Side-chain choices in a minibinder against a MarR family regulator

The most distinctive residue at this site is a cysteine, one of an adjacent pair in a loop on an otherwise largely helical surface. The target is a DNA-binding MarR family transcriptional regulator from Negativicutes, and the binder is a 64-residue minibinder with two helices.

Target sequence: MNDTSQIKTLRHDMRLLARKMELMTKGEASCCGITLTQCHLLTEIGWAGAASLNTLSERLGVDKSTMSRNIDILVNSNLVSRTIDPDNRRAVTITLTDEGNKLFMQVETSMTQFYETFYNALPADKRSQILESLELLLAAIPAGRWC

Starting binder: NADDFFSEDEFVELFREPLREAERKVRRENGGDERAVRAFSLVFQAQFQEAYALFLLVKLMLNS

Backbone model:
């Protein structure tokens, strides 16, 4: 086994993965209305049920002014709502509208169906090994950044 | 083995056909509103990035 060659392969594959992810996000934002960030925002609100602007800003790594503009776009599309705390008019909660929740649930159903098809396409004798390998890779990511 | 797993083109098509079917359903459920279909398509495709990353990792694991 040549560990130097395996380390170079790992580095190359991770760089290619990161670059492919970056290229997929670049062209969509300026042409079609809803950006990748807005799509992730909708999904995060759906999983949380309700979230503050501060929480969404922290989770998605987007500054508060950019996040507010993204929320405005989703509000104008009738996908999310802002609710003001009657006791504190600076406390704003972001939730999905009925139409936003319908969209979220449709996406979740389709993605579940996709992952079932993907899992079933894996060689049956390697499924557990692949899942364990993914867990080991996640555990190897620097812990100081994820606490 | 890795040769029996999806090629990159096969993987993309595995995603594209369910997207088309889901878009048709969203269109029916929203009275033909193309804005609703477009919003769905963008959110669905954003999730594709995660699936594509998984595909590349699994393909690497199967080649080792």
């Amino acid at each position: 086994m040549n560990d130097t060659s395996q380390i170079k392969t790992l580095r190359h594959d991770m760089r290619l993965l990161a670059r492919k992810m970056e290229l997929m996000t670049k062209g969509e934002a300026s042409c079609c209305g809803i950006t990748l960030t807005q799509c992730h925002l909708l999904t995060e609100i759906g999983w949380a049920g309700a979230a503050s602007l501060n929480t969404l800003s922290e989770r998605l790594g987007v500054d508060k002014s950019t996040m507010s503009r993204n929320i405005d776009i989703l509000v104008n599309s009738n996908l999310v709502s802002r609710t003001i705390d009657p006791d504190n008019r600076r406390a704003v909660t972001i939730t999905l509208t009925d139409e936003g929740n319908k969209l979220f649930m449709q996406v979740e159903t389709s993605m579940t169906q996709f992952y079932e098809t993907f899992y079933n396409a894996l060689p049956a004798d390697k499924r557990s090994q692949i899942l364990e390998s993914l867990e080991l890779l996640l555990a190897a990511i620097p812990a100081g950044r994820w606490c | 083995n890795a040769d029996d797993f999806f090629s990159e083109d096969e993987f993309v098509e595995l995603f594209r056909e369910p997207l088309r079917e889901a878009e048709r359903k969203v269109r029916r459920e929203n009275g033909g509103d193309e804005r609703a279909v477009r919003a769905f398509s963008l959110v669905f495709q954003a999730q594709f990035q995660e699936a594509y990353a998984l595909f590349l990792l699994v393909k690497l694991m199967l080649n080792s």

All structures and outcomes here come from computational prediction, and none was measured. Each round makes a substitution in the current lead, meaning the best-ranked binder so far.

1. Once E29A is introduced, the predicted interaction between the binder and the target stays essentially unaltered. This substitution removes a negative charge and most of a side chain from helix 1. Neither version can be placed reliably on the target, so there are no contacts to interpret, and the starting binder remains the current lead.

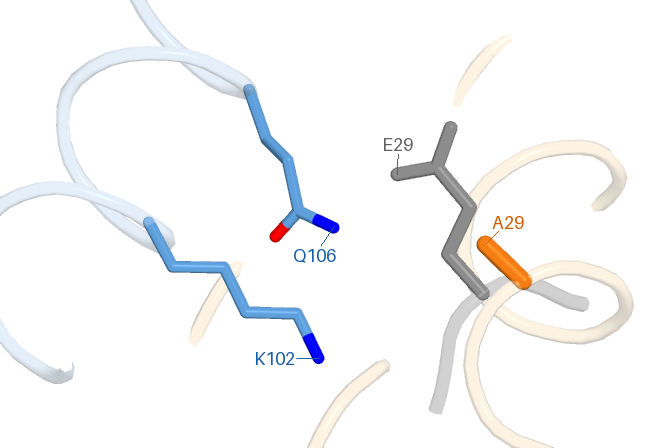
E29A is shown with target K102 and Q106, with the old side chain in gray, the new one in orange and the target's residues in blue. Each close-up shows one of several predicted models, with close polar atoms joined by dashes; the text follows the consensus of the predictions, so the two can differ.

2. When M61V is introduced into the current lead, predicted binding declines. Near the end of helix 2, a long, flexible methionine becomes a short, beta-branched valine, which has less reach and is less comfortable in a helix. Either property could matter, but the binding geometry is too uncertain to tell. M61 stays.

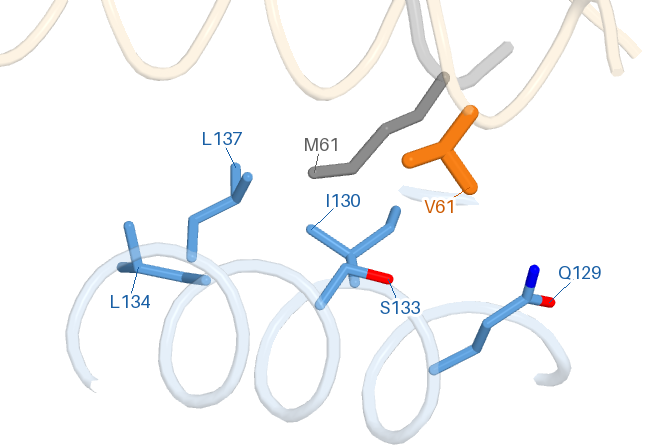
M61V is shown with target Q129, I130, S133, L134 and L137.

3. Taken alone, the L57S variant is predicted to bind less tightly than the current lead. Serine puts a small hydroxyl group where helix 2 had a sizeable hydrophobic side chain. Lost nonpolar surface or a less stable helix is a plausible cause, though neither model is settled enough to trace it to a contact. L57 is kept.

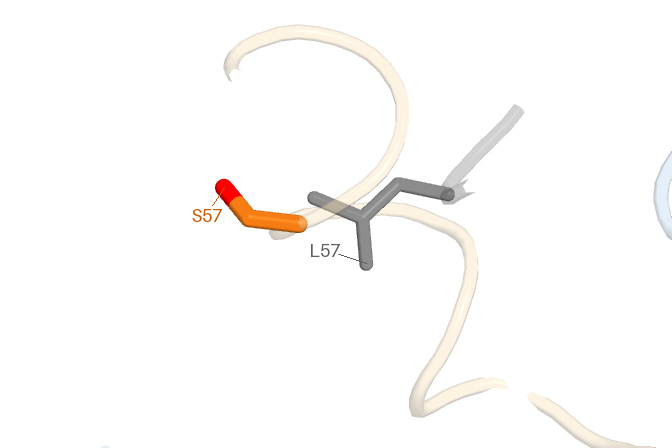
L57S is shown with the old binder laid onto the new pose, and no target residue lies near enough to be drawn.

4. Once A53L is introduced, the modelled interaction remains much as it was. Leucine adds hydrophobic bulk to helix 2, but the binder still has no dependable position on the target, so the contacts offer no explanation. The current lead keeps A53.

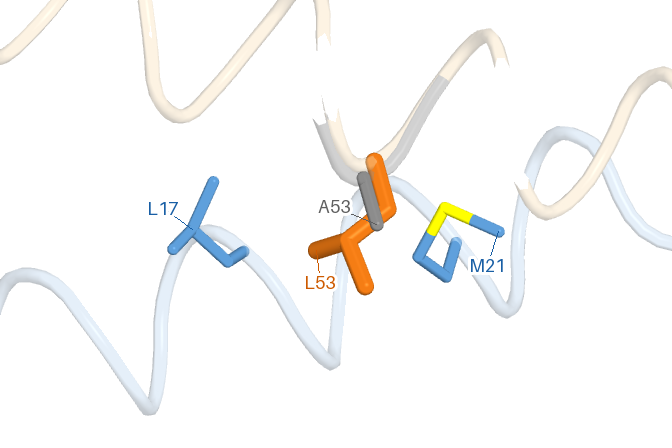
A53L is shown with target L17 and M21.

5. When L42A is introduced into the current lead, predicted binding improves. The binder now takes up a well-defined position, with A42 on helix 2 just grazing target C32 and I34 in the loop and C39 in a helix. Since even alanine reaches these residues, a reasonable inference is that leucine is too large to let the helix settle against them. L42A is carried forward.

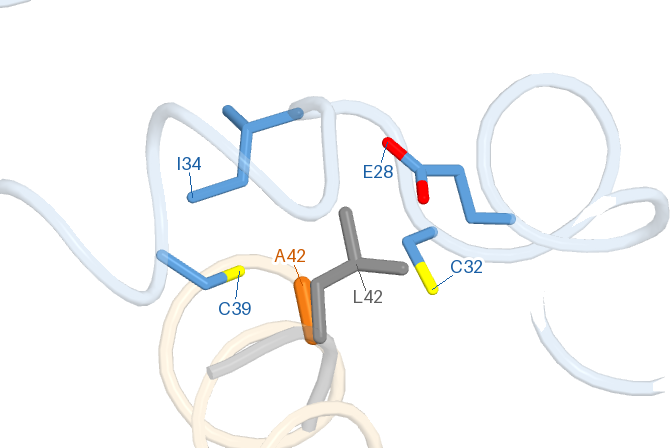
L42A is shown with target E28, C32, I34 and C39.

6. The A39I variant is predicted to bind far more tightly than the current lead. On helix 2, alanine only brushes target L103, whereas isoleucine rests against both L79 and L103. Elsewhere, binder V26 gains contact with target Q106, and binder F40 loses its contact with target L103. The larger side chain probably fills a hydrophobic space between the leucines, just one helical turn from a position where a smaller one is preferred. A39I joins the current lead.

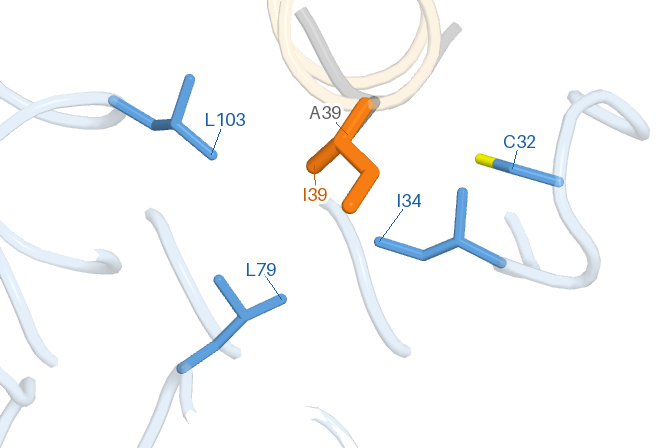
A39I is shown with target C32, I34, L79 and L103.

7. Once Q47A is introduced, the predicted interaction weakens. Q47 on helix 2 hydrogen-bonds to target T43 and lies against target M111. Alanine keeps the methionine contact but cannot make the hydrogen bond, and binder L57 also loses touch with target L17. This suggests that the glutamine amide is useful, perhaps in holding the helix in register. Q47 stays.

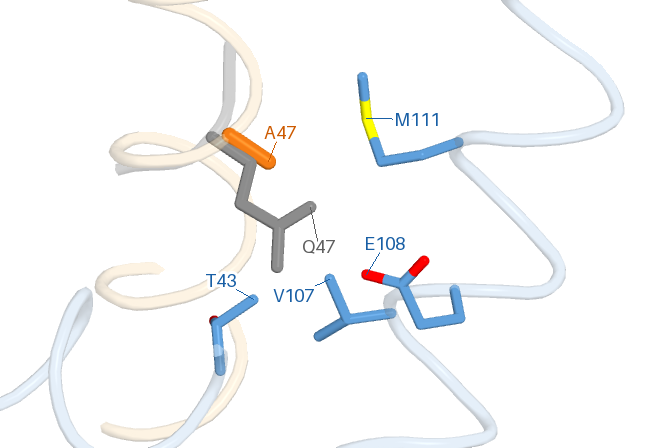
Q47A is shown with target T43, V107, E108 and M111.

8. When F44Y is introduced into the current lead, predicted binding holds steady. Either ring on helix 2 sits against target S110 and M111, and the added hydroxyl finds no hydrogen-bonding partner on the target. Binder A42 moves into closer contact with target C32, while binder L57 parts from target L17. With no net benefit, F44 is retained.

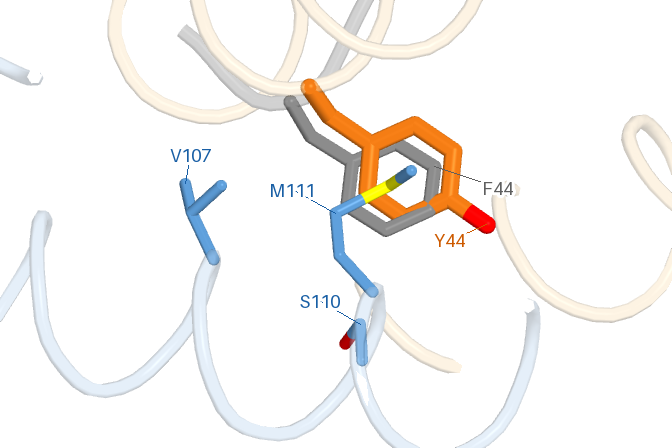
F44Y is shown with target V107, S110 and M111.

9. The P18H variant is expected to bind far more tightly than the current lead. Proline, within helix 1, makes no consistent contact with the target. Histidine lies against target F114 and T117 and hydrogen-bonds to T117. Binder F15 also gains contact with target M111 and F114, and binder N30 forms a hydrogen bond to target K102. Proline lacks a backbone NH and tends to kink helices, so gains this widely spread suggest that helix 1 seats better without it. P18H is carried forward.

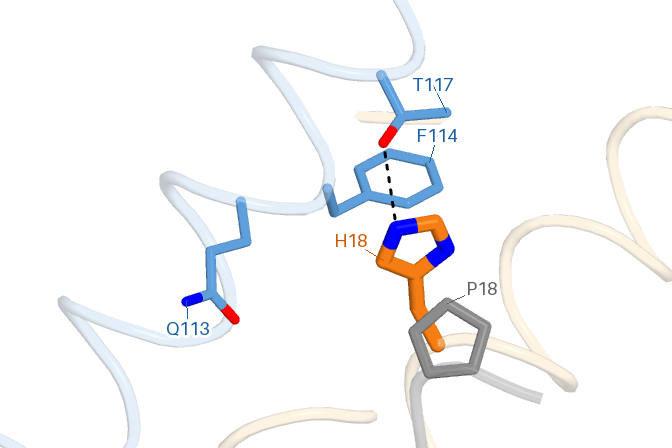
P18H is shown with target Q113, F114 and T117.

10. Once K25R is introduced, the computed interaction persists at about the same strength. Lysine on helix 1 only skims target T109, while arginine hydrogen-bonds to target S110 and Q113. The new bonds bring no evident advantage, possibly because they compete with water and require a flexible side chain to be held still. K25 stays.

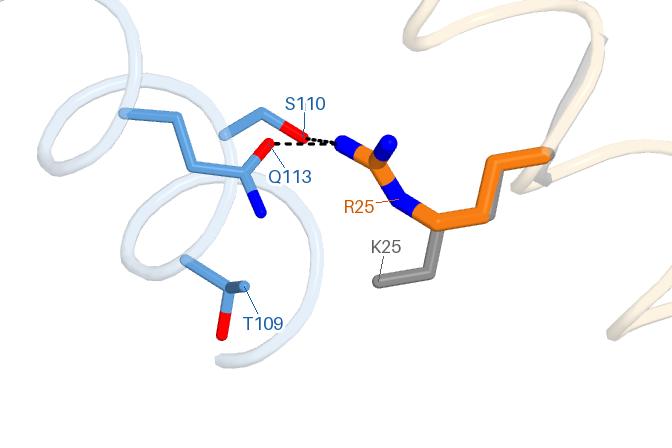
K25R is shown with target T109, S110 and Q113.

11. When E50D is introduced into the current lead, predicted binding hardly moves. The substitution keeps the negative charge on helix 2 and shortens the side chain by one methylene. Both acids make only glancing contact with target Y115, so there seems to be little at stake in their length. E50 is kept.

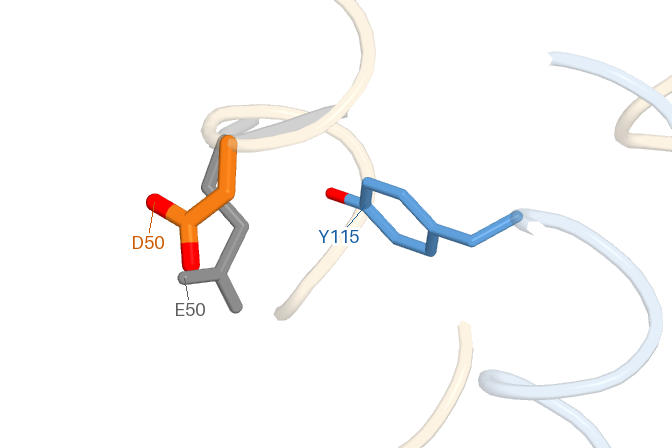
E50D is shown with target Y115.

12. Going by the prediction, the F44V variant may well bind as tightly as the current lead. Valine keeps the contact with target M111 and trades target S110 for V107. Binder H18 now meets target S110, hydrogen-bonding to its side chain and backbone, while binder F15 loses target M111 and binder N30 loses its bond to target K102. These shifts may offset each other, and an aromatic ring appears optional here. F44 remains.

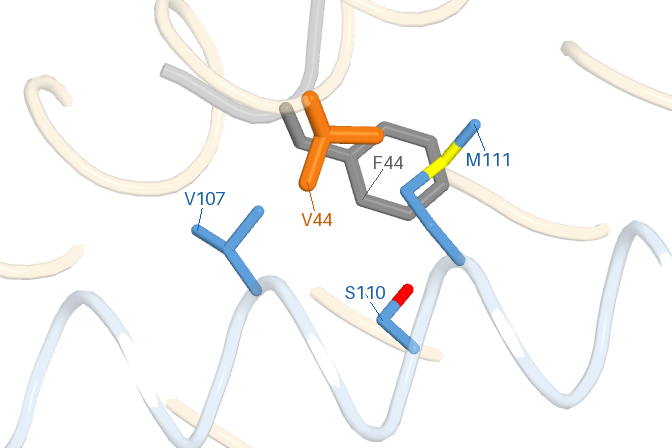
F44V is shown with target V107, S110 and M111.

13. Once F5Y is introduced, the modelled interaction is about the same. From the loop near the binder's N-terminus, both rings nestle against target F118, A121 and L122. Binder A51 shifts from target F114 to Y115, and binder F15 loses target M111. The shared ring presumably does the work on this nonpolar patch, with the hydroxyl merely tolerated. F5 stays.

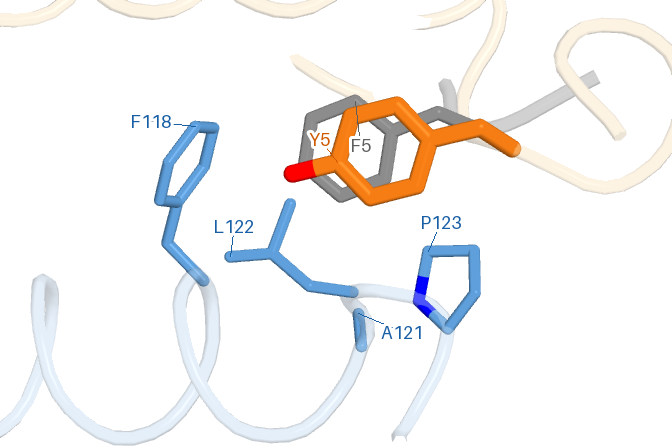
F5Y is shown with target F118, A121, L122 and P123.

14. When H18A is introduced into the current lead, predicted binding holds level. Alanine still touches target F114 but gives up both the packing and the hydrogen bond with target T117, and binder F40 loses target L103. The histidine's hydrogen bond therefore looks dispensable. The large gain in round 9 more likely comes from removing proline and reaching target F114, which histidine and alanine both achieve. H18 is retained.

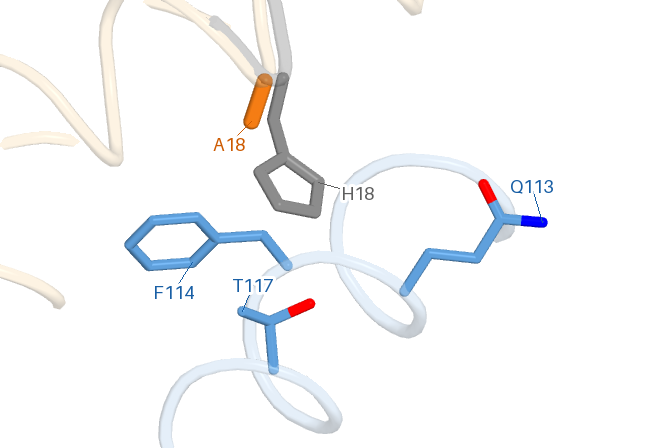
H18A is shown with target Q113, F114 and T117.

15. The Q49N variant is predicted to bind about as tightly as the current lead. Glutamine on helix 2 rests on target T25, whereas the shorter asparagine only just reaches target M24 and T25. Loosening this contact has no clear cost, which suggests that it contributes little. Q49 stays.

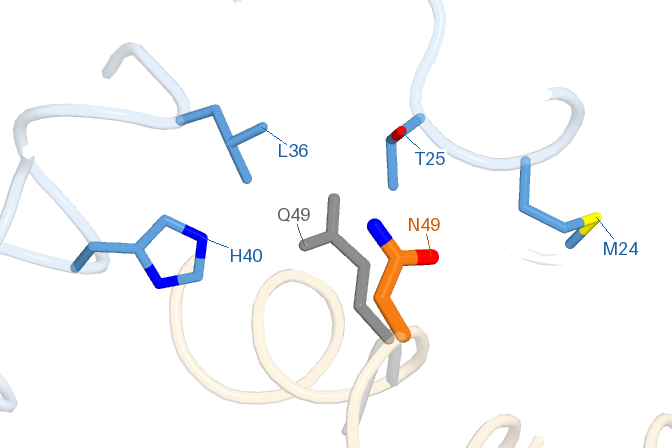
Q49N is shown with target M24, T25, L36 and H40.

16. Once Q45S is introduced, the predicted interaction is effectively unchanged. Glutamine on helix 2 has only a marginal contact with target C31, and serine has no lasting contact at all. Unlike the leucine at binder position 42, this side chain does not seem to be in the way, so shrinking it gains nothing. Q45 is kept.

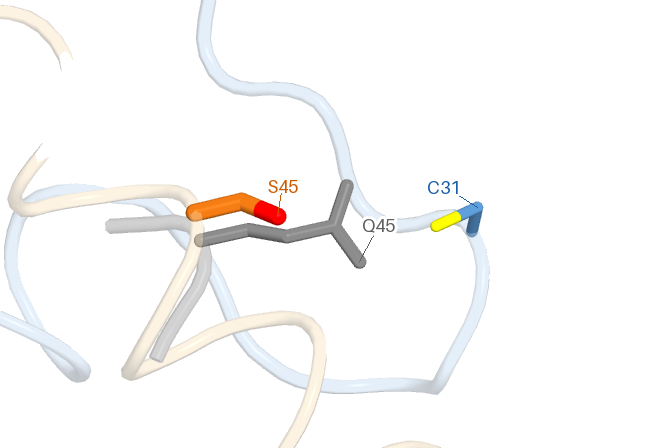
Q45S is shown with target C31.

17. When F48W is introduced into the current lead, predicted binding stays about where it was. Both aromatic side chains on helix 2 lean on target M24. Methionine generally pairs well with an aromatic face, but the larger indole finds no additional partner, so phenylalanine appears sufficient. F48 remains.

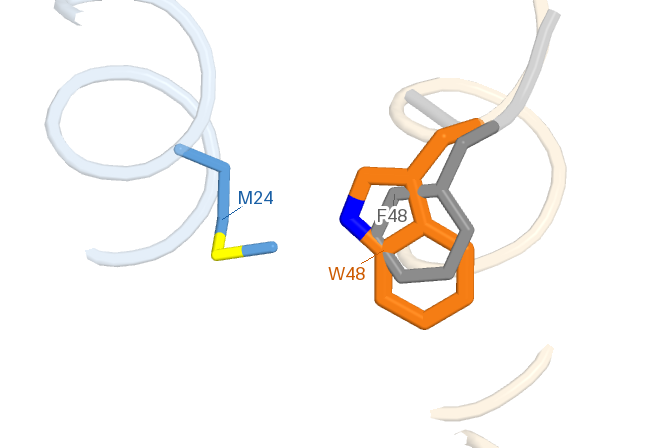
F48W is shown with target M24.

The best design overall is L42A+A39I+P18H, which ranks far above the starting binder and has a confidently predicted interface.

Final sequence: NADDFFSEDEFVELFREHLREAERKVRRENGGDERAVRIFSAVFQAQFQEAYALFLLVKLMLNS

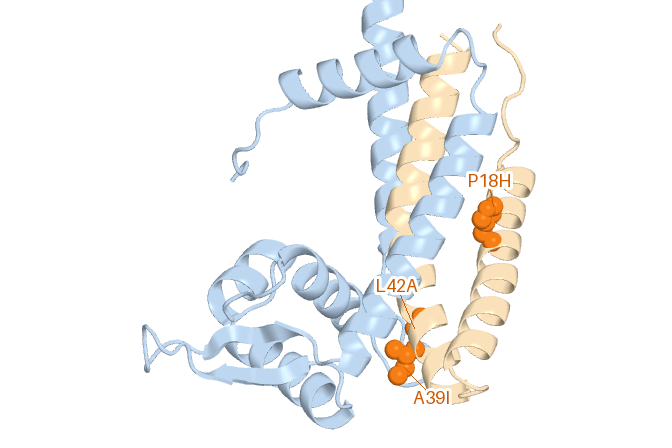
The whole final complex is shown with the target in pale blue, the binder in pale orange and the side chains of L42A+A39I+P18H as orange spheres.

For this target, the predictions favor a long, mostly hydrophobic face on binder helix 2, with side chains sized to the surface opposite. Binder position 42 does better small, beside the target's cysteine loop, while position 39 benefits from a larger hydrophobe such as isoleucine against target L79 and L103. Binder position 47 favors glutamine, which can hydrogen-bond to target T43. Sizeable nonpolar side chains are preferred farther along: in the final model, binder L57 meets target L134 and L137, and binder M61 meets target I130, S133 and L134.

On helix 1, the predictions favor a helix-compatible residue at position 18, with histidine and alanine serving about equally. It belongs to a cluster around target F114 and F118 that also includes binder F5, F6, F11, L14, F15, L54 and F55, most of which are not varied here. The choices to avoid in the binder are proline at 18, alanine at 39 or 47, leucine at 42, serine at 57 and valine at 61. Binder positions 5, 25, 44, 45, 48, 49 and 50 tolerate the substitutions tried, and neither a larger ring nor extra hydrogen bonding among those improves predicted binding.